Substitutions in a nanobody against a fungal BolA-like protein

The starting design is a 123-residue nanobody that meets its target, a BolA-like protein from Dikarya, with all three CDR loops and part of its framework. All structures and binding effects here come from computed models of the complex, not from measurements.

Target sequence: MASQTPIEDAIRQKITAALKPTTLDIHNDSHLHAHHEPMQGVTSKETHFRVIITSESFQSKMQAARHRLVYSLLKDELAQEGGIHALQLRTMTPEEEAKRKAQEAEAE

Starting nanobody: EVQVVESGGGLVQPGGSLRLSCAASGFASSFDYYMVAWYRQAPGNQHERVAIIIDGAFIAYPDSVKGRFTISRDNAKNTGYLQMNSLKSEDTAVYYCARSDSLNFNEPLKDYWGQGTQVTVSS

Here is the predicted structure of the unmutated complex.
Amino acid sequence: MASQTPIEDAIRQKITAALKPTTLDIHNDSHLHAHHEPMQGVTSKETHFRVIITSESFQSKMQAARHRLVYSLLKDELAQEGGIHALQLRTMTPEEEAKRKAQEAEAE
Amino acid sequence: EVQVVESGGGLVQPGGSLRLSCAASGFASSFDYYMVAWYRQAPGNQHERVAIIIDGAFIAYPDSVKGRFTISRDNAKNTGYLQMNSLKSEDTAVYYCARSDSLNFNEPLKDYWGQGTQVTVSS
């Protein structure tokens, strides 16, 4: 069975297994960058991602430590040919996510 | 505004070494979250990523250059480097530095590329 989105599938599988997130939102921005000259001729459609992760596993960890953990989990996808070129992370505990959502609801 | 400029390319004999530089300007001082990658393209070939460094700690290379190339950053100088040792004729290419960042998480990532620097490995 061949996936049309093997990198996104791997992100989801690895993050879910390791972090058991209560939120996992994966945004593929790659279509917005296919026109850049150094990217011309690149056939991968999975090069640019923004990933939002909420997990209890981030409790008591500073943002830098959370990000390093995620990079370690995705090392193969970051290292492989035609893999992730750009990865931006938002990492939260459930408490942090609830606070952010409350703040956003008040601003609306 | 935001600029990325590669330098350090040139002509070198097989077995030789070169150090490429990727100077950045116009970025915010918050470089701990930036990705820096080096790509190369030879005529008739697709672009190949030859190194990536994230947050100064995560580093990866493809097998074709592993053990020969070393990527690094100097945050104080806002500069990335690619040290290329034991060069082979197959390393001949234009080398591009790429950096990606977003001003905030709600906006798509933006790529910043240099003009490229030619590396030629020839007897």
């Amino acid at each position: 069975m061949a996936s049309q989105t093997p990198i996104e599938d791997a992100i989801r599988q690895k993050i879910t297994a390791a972090l058991k997130p209560t939120t996992l939102d994966i945004h593929n921005d790659s279509h917005l960058h296919a026109h850049h000259e150094p990217m011309q001729g690149v056939t991968s459609k999975e090069t640019h991602f923004r990933v939002i992760i909420t997990s209890e596993s981030f409790q008591s960890k500073m943002q830098a430590a959370r990000h390093r953990l995620v990079y370690s989990l995705l090392k193969d996808e970051l290292a492989q040919e035609g893999g992730i070129h750009a990865l931006q992370l938002r990492t939260m505990t459930p408490e942090e996510e609830a606070k952010r959502k409350a703040q956003e609801a008040e601003a609306e | 505004e935001v600029q990325v400029v590669e330098s350090g390319g040139g002509l070198v004999q097989p077995g030789g070494s070169l150090r490429l530089s990727c100077a950045a300007s116009g970025f915010a001082s918050s470089f701990d979250y930036y990705m820096v990658a080096w790509y190369r393209q030879a005529p008739g070939n697709q672009h190949e990523r030859v190194a990536i460094i994230i947050d100064g700690a995560f580093i990866a290379y493809p097998d074709s250059v592993k053990g020969r190339f070393t990527i690094s950053r100097d945050n104080a100088k806002n500069t990335g480097y690619l040290q290329m040792n034991s060069l082979k004729s197959e390393d001949t290419a234009v080398y591009y530095c790429a950096r990606s960042d977003s001003l905030n998480f709600n906006e798509p990532l933006k790529d910043y590329w240099g003009q490229g620097t030619q590396v030629t490995v020839s007897s």

Residues are numbered sequentially along each chain, without an antibody numbering scheme. In CDR3, F105 and L109 lie against the target's strands, and D111 hydrogen-bonds to target H33 and H48. In CDR2, I54 and F58 rest on the helical surface around target Y71 and L78. CDR1 reaches target H67 and the stretch from H85 to L87, while the framework contacts the target loops around P38 and H85. This design is the current lead until a candidate improves on it.

The first candidate, D55->Y/S102->Q, is predicted to bind more weakly. Binder D55 forms a salt bridge with target R68, whereas S102 only grazes target Q88. Losing the charge pair is a plausible cost, but the candidate cannot be placed reliably, so its new contacts are unknown.

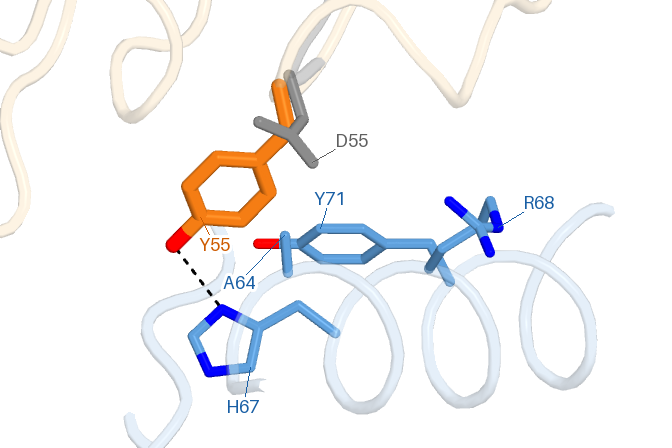
D55->Y is shown with the old side chain in gray, the new one in orange, and target A64, H67, R68 and Y71 in blue. Each close-up shows one of several predicted models, with close polar atoms joined by dashes; a bond that most other predictions lack is treated as absent in the text.

With F105->N/L109->K, predicted affinity falls sharply. In the lead, F105 covers target R50 to I52 and Q88 to R90, and L109 rests against target H48, F49 and neighboring residues. No dependable pose emerges, but a small amide and a charged chain probably replace this nonpolar packing poorly.

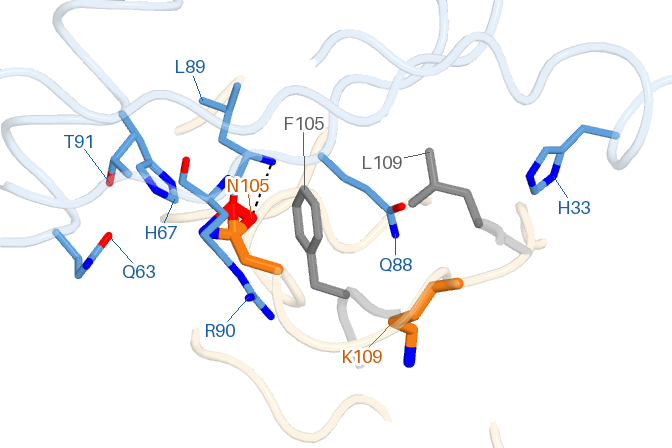
F105->N/L109->K appears with target H33, H67 and Q88 to T91.

M35->V/F58->W is a poorer predicted binder. Binder M35 lies against target H85 to L87, and F58 against target Y71, K75 and L78. Valine may lack reach and tryptophan may crowd the helix, though the model is too uncertain to show either.

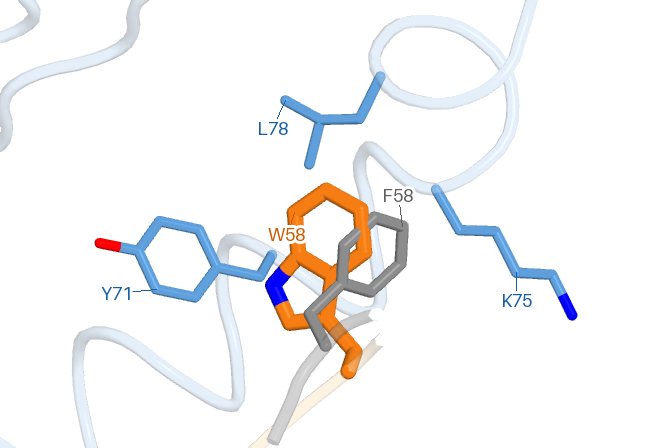
F58->W, laid onto the earlier design's pose, is shown beside target Y71, K75 and L78.

The pair D55->V/F58->Y is predicted to bind worse. Valine cannot keep the salt bridge to target R68, and tyrosine adds a hydroxyl to a ring seated on the target helix. The new arrangement is unresolved, but both candidates that remove the charge of D55 fall behind.

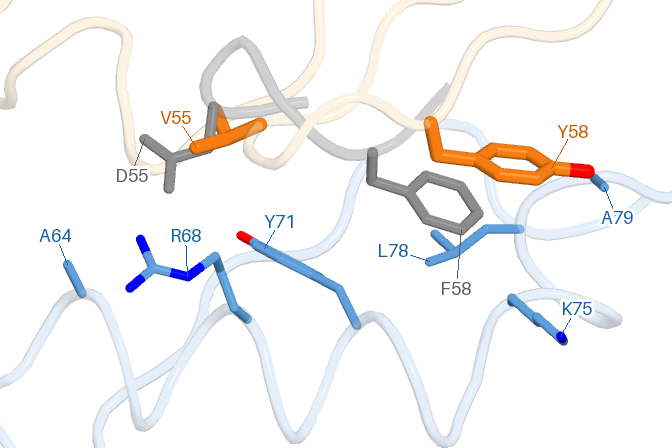
D55->V/F58->Y is drawn with target R68, Y71, K75 and L78.

Predicted affinity falls with F58->N/F105->Y. These substitutions alter the rings facing the target's helix and strands, respectively. Asparagine presumably covers much less of target Y71 and L78, although without a trustworthy pose its effect and that of the tyrosine remain unclear.

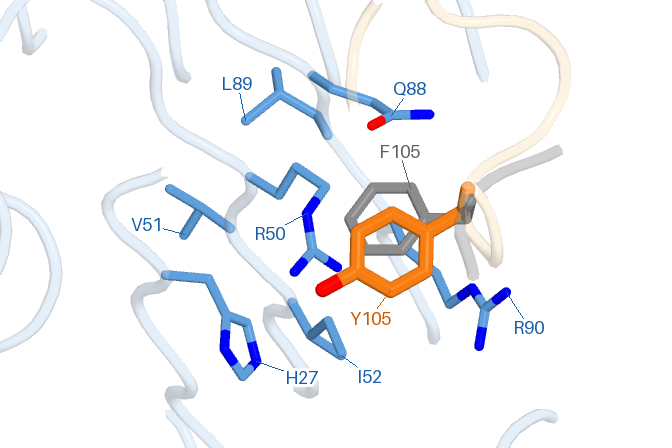
F105->Y is shown among target H27, R50 to I52 and Q88 to R90.

A60->S/F105->H leaves predicted affinity about the same, and the current lead stays. Serine retains little of alanine's contact with target A79. Histidine gives up most of phenylalanine's packing, but stays against target R90 and hydrogen-bonds to the backbone of target L89. Binder D55 also gains a hydrogen bond to target Y71, so new polar contacts may offset the lost surface.

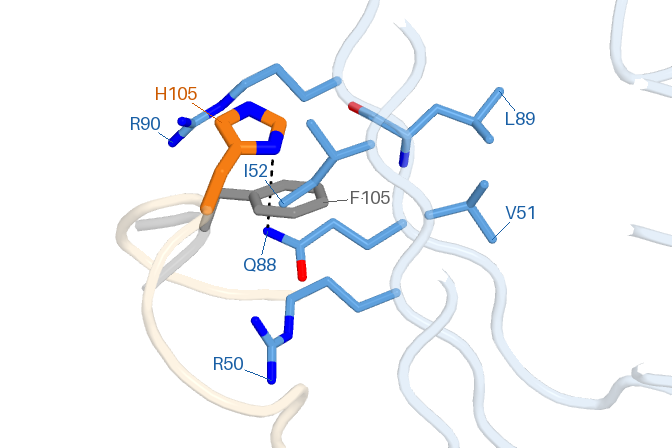
F105->H appears with target R50 to I52 and Q88 to R90.

The candidate F105->D/L109->H is predicted to bind more weakly. Both hydrophobic side chains on the target's strands become polar. Aspartate might seem a partner for target R50 or R90, but no reliable pose supports that pairing, and burying a charge carries a cost in lost hydration.

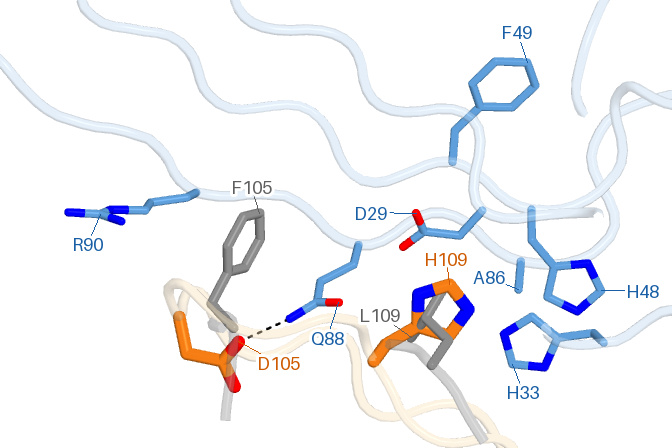
F105->D/L109->H is drawn with target H33, H48, F49, Q88 and R90.

A57->W/D111->N is a much poorer predicted binder. Binder A57 scarcely reaches target R68, while D111 hydrogen-bonds to target H33 and H48. The bulky indole may not fit, or a neutral amide may suit the histidines less than a carboxylate does; the uncertain model cannot separate these explanations.

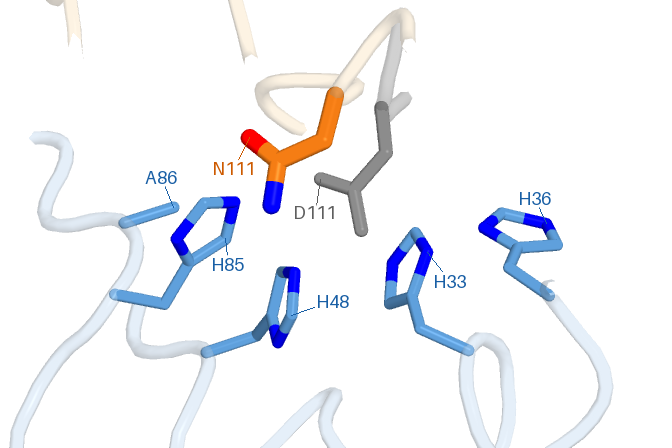
D111->N, laid onto the earlier design's pose, is shown with target H33, H36, H48 and H85.

For I54->W/S102->K, predicted affinity falls. Binder I54 fits against target Y71 and L78, where tryptophan may be too large. Lysine adds positive charge near target Q88, on strands that already carry arginines. Both reasons are tentative, since the candidate has no well-defined placement.

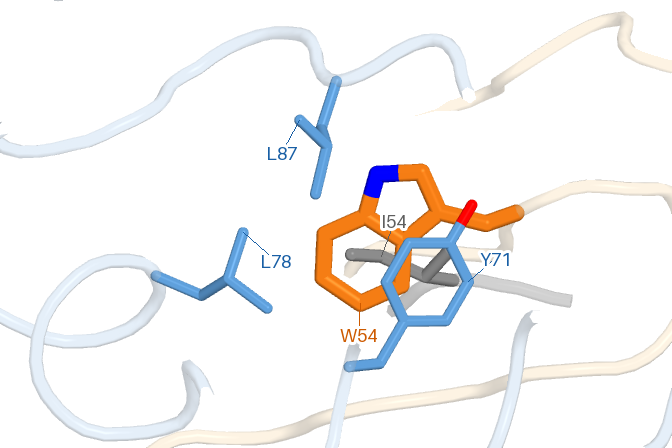
I54->W appears beside target Y71, L78 and L87.

S100->N/N106->D is predicted to bind about as well as the current lead and is not kept. Before and after, binder position 100 only skims target H85 and A86, and position 106 only skims target R50 and R90. The aspartate has a suitable charge but forms no salt bridge here.

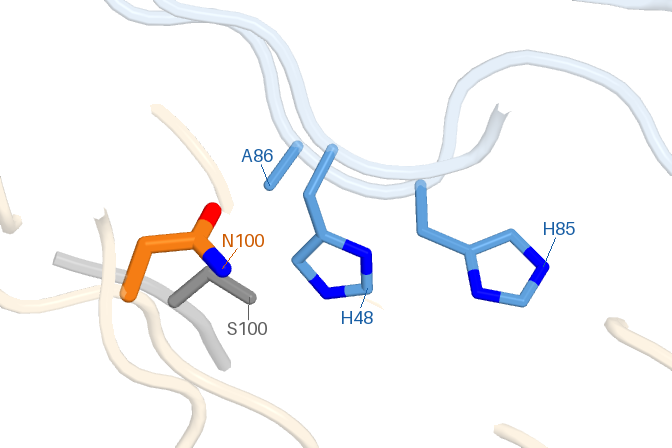
S100->N is shown with target H48, H85 and A86.

The combination S102->H/P108->F is predicted to bind worse. Binder P108 rests on target D29 and L32, and its ring restricts the CDR3 backbone. Replacing it may loosen the loop, while histidine adds bulk near target Q88, but the new contacts cannot be assigned.

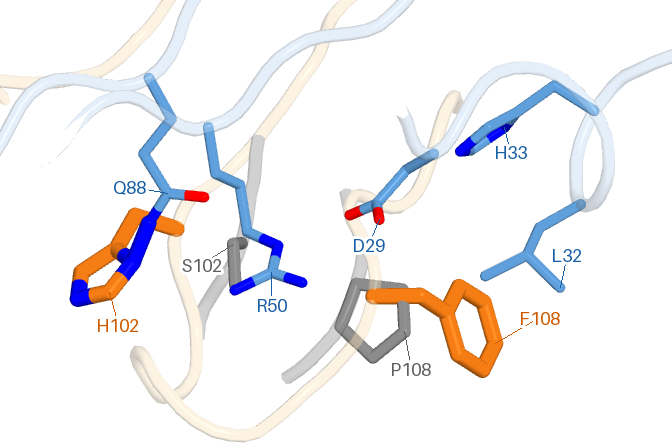
S102->H/P108->F is drawn with target D29, L32, H33, R50 and Q88.

L109->D/D111->I lowers predicted affinity. It puts a charge where leucine lies on the target's strands, and a hydrocarbon where aspartate bonds to target H33 and H48. Although the pose is uncertain, the chemistry appears mismatched at both sites.

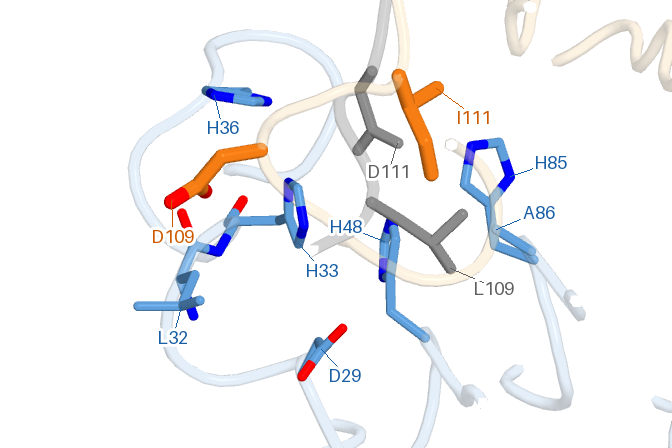
L109->D/D111->I, laid onto the earlier design's pose, appears with target D29, H33, H36 and H48.

With P108->E/L109->Y, the nanobody is predicted to bind more weakly. Glutamate could be repelled by target D29, and tyrosine may not fit leucine's place among target H48, A86 and Q88. No settled arrangement is available to check either idea.

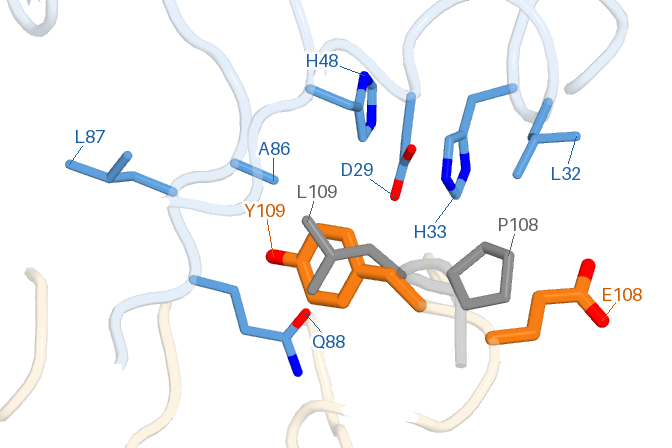
P108->E/L109->Y is shown with target D29, L32, H48, A86 and Q88.

F105->Y/D111->S is a poorer predicted binder. Serine is probably too short to keep aspartate's bonds to target H33 and H48, and tyrosine brings a hydroxyl to the strand patch. The pose is unreliable, and because Y105 appears only alongside other substitutions, its own effect is unknown.

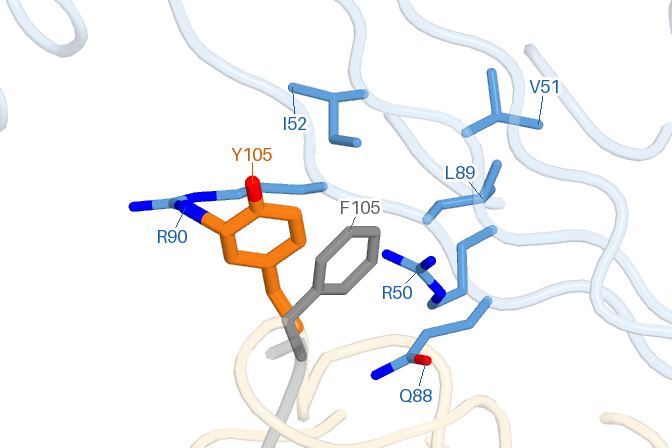
F105->Y is drawn beside target R50 to I52 and Q88 to R90.

The candidate I52->F/S100->T is predicted to bind more tightly and becomes the current lead. Both original residues make only marginal contact. Now binder F52 presses against target L78 and H85, and T100 against target A86, suggesting that the larger side chains fill spare room. Elsewhere, binder D55 gains a hydrogen bond to target Y71, while M35 loses its packing against target H85.

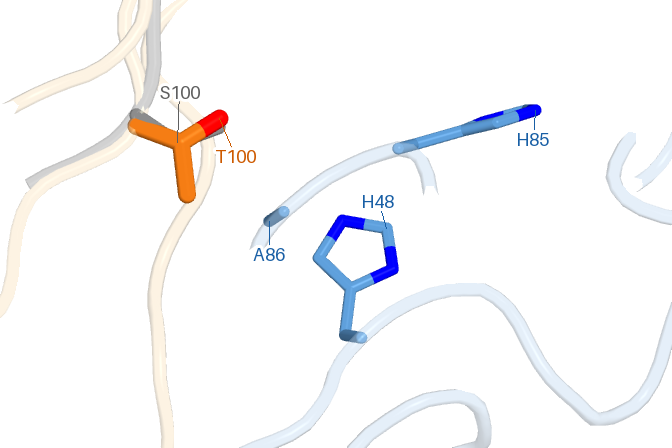
S100->T appears with target H48, H85 and A86.

On this new background, I54->W/P108->W makes predicted affinity fall steeply. Large indoles replace compact residues that contact target Y71 and L78 on one side, and target D29 and L32 on the other. No convincing pose results, but crowding would fit the earlier candidates that enlarge these positions.

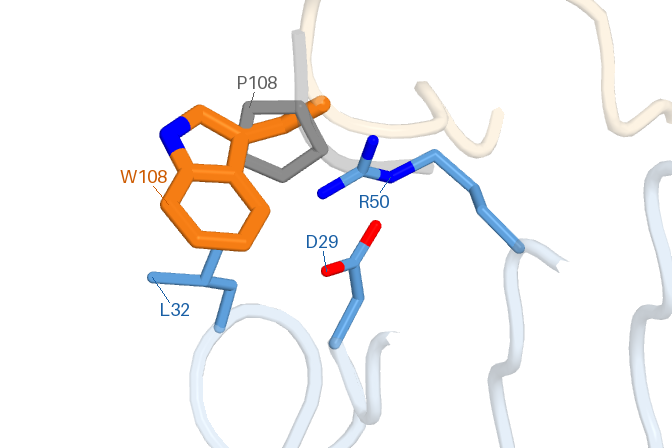
P108->W is shown beside target D29, L32 and R50.

With T100->R/D111->E, predicted affinity rises, and both substitutions join F52 in the current lead. Arginine trades threonine's contact with target A86 for packing against target H85 and a hydrogen bond to its backbone. Glutamate keeps the bond to target H48 and adds one to target H36. The longer reach of these side chains seems to outweigh the contacts lost between binder Y33 and target H67, and between binder L109 and target D29 and H48.

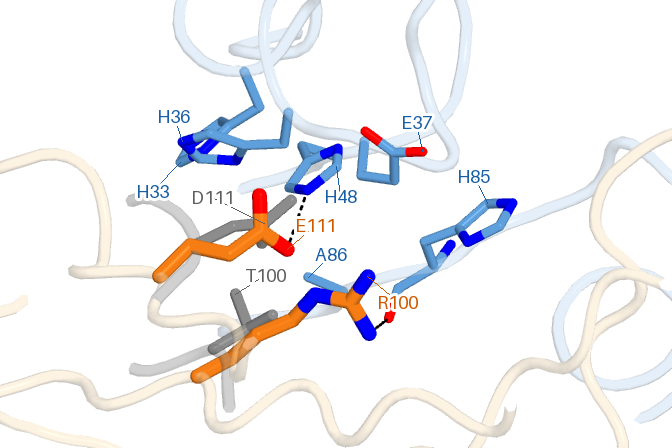
T100->R/D111->E is drawn with target H33, H36, E37, H48, H85 and A86.

M35->Q/N106->D is a better predicted binder and becomes the current lead. Glutamine exchanges methionine's packing against target A86 for a hydrogen bond to the backbone of target H85. At binder position 106, a hydrogen bond to target R90 gives way to salt bridges with R90 and the target's own R100. The backbones of binder S102 and L103 also gain bonds to target Q88 and L89, respectively, although binder F105 and P108 lose some packing. N106->D brings no gain in its earlier pairing, so any benefit from it probably depends on the surrounding residues.

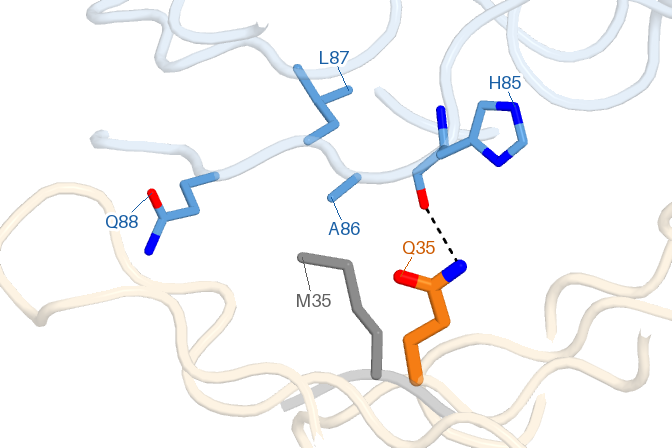
M35->Q appears with target H85 to Q88.

R100->Y/D106->E is predicted to bind far more weakly, and the current lead stands. Tyrosine loses arginine's hold on target H85 and finds no consistent partner. Glutamate keeps the charge but loses the salt bridges, merely brushing target H85, A86 and Q88. The hydrogen bonds from binder Q35, S102 and L103 vanish too, suggesting a disturbance that spreads beyond the substituted sites.

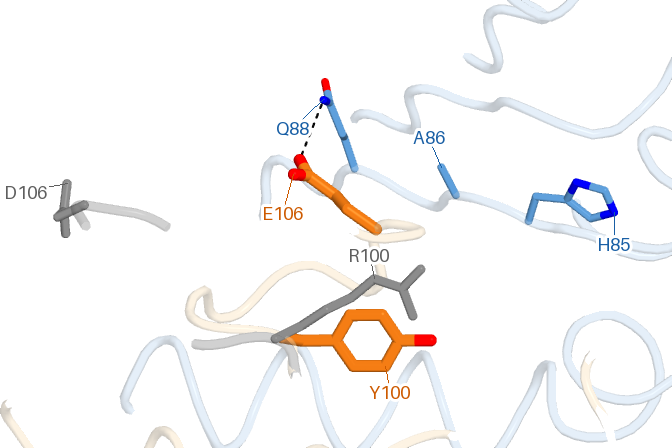
R100->Y/D106->E is shown with target H85, A86 and Q88, with the old binder laid onto the new pose.

The best design overall therefore carries M35->Q/I52->F/S100->R/N106->D/D111->E. It is predicted to bind far better than the starting nanobody, with moderate confidence in the modelled interface.

Final nanobody: EVQVVESGGGLVQPGGSLRLSCAASGFASSFDYYQVAWYRQAPGNQHERVAFIIDGAFIAYPDSVKGRFTISRDNAKNTGYLQMNSLKSEDTAVYYCARRDSLNFDEPLKEYWGQGTQVTVSS

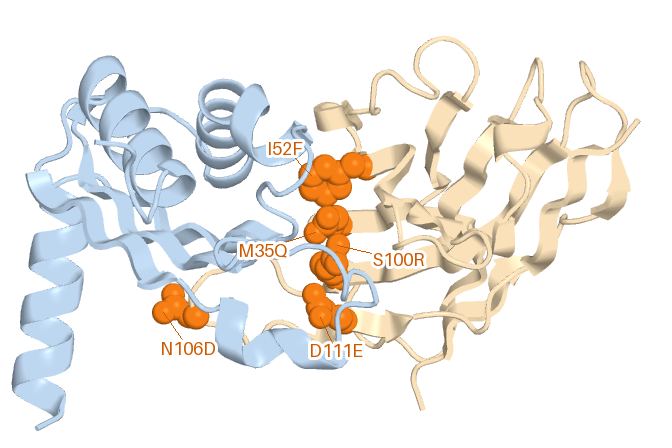
The final complex has the target in pale blue, the binder in pale orange, and the side chains that differ from the start as orange spheres.

Against this target, the predictions favor hydrophobic packing combined with polar side chains long enough to reach their partners. Binder F52, I54 and F58 supply nonpolar surface around target L78. Binder F105 and L109 cover the strands, where the CDR3 backbone bonds to target Q88 and L89. The backbone of target H85 suits long hydrogen-bond donors, here binder Q35 and R100. Aspartate at binder position 106 complements target R90 and R100, and an acid at position 111 suits target H48, although E111 ends up near the like charge of target E37.

Because the substitutions come in pairs, these preferences are inferences about individual positions. The predictions disfavor making binder positions 105 and 109 polar together, though histidine at 105 is tolerated in one pairing. They also argue against removing the acids at 55 and 111, replacing F58, enlarging I54 or P108, and exchanging binder R100 and D106 for tyrosine and glutamate. Added bulk fares best where contact is initially slight, as at binder positions 52 and 100, provided the new side chain suits the surface it reaches.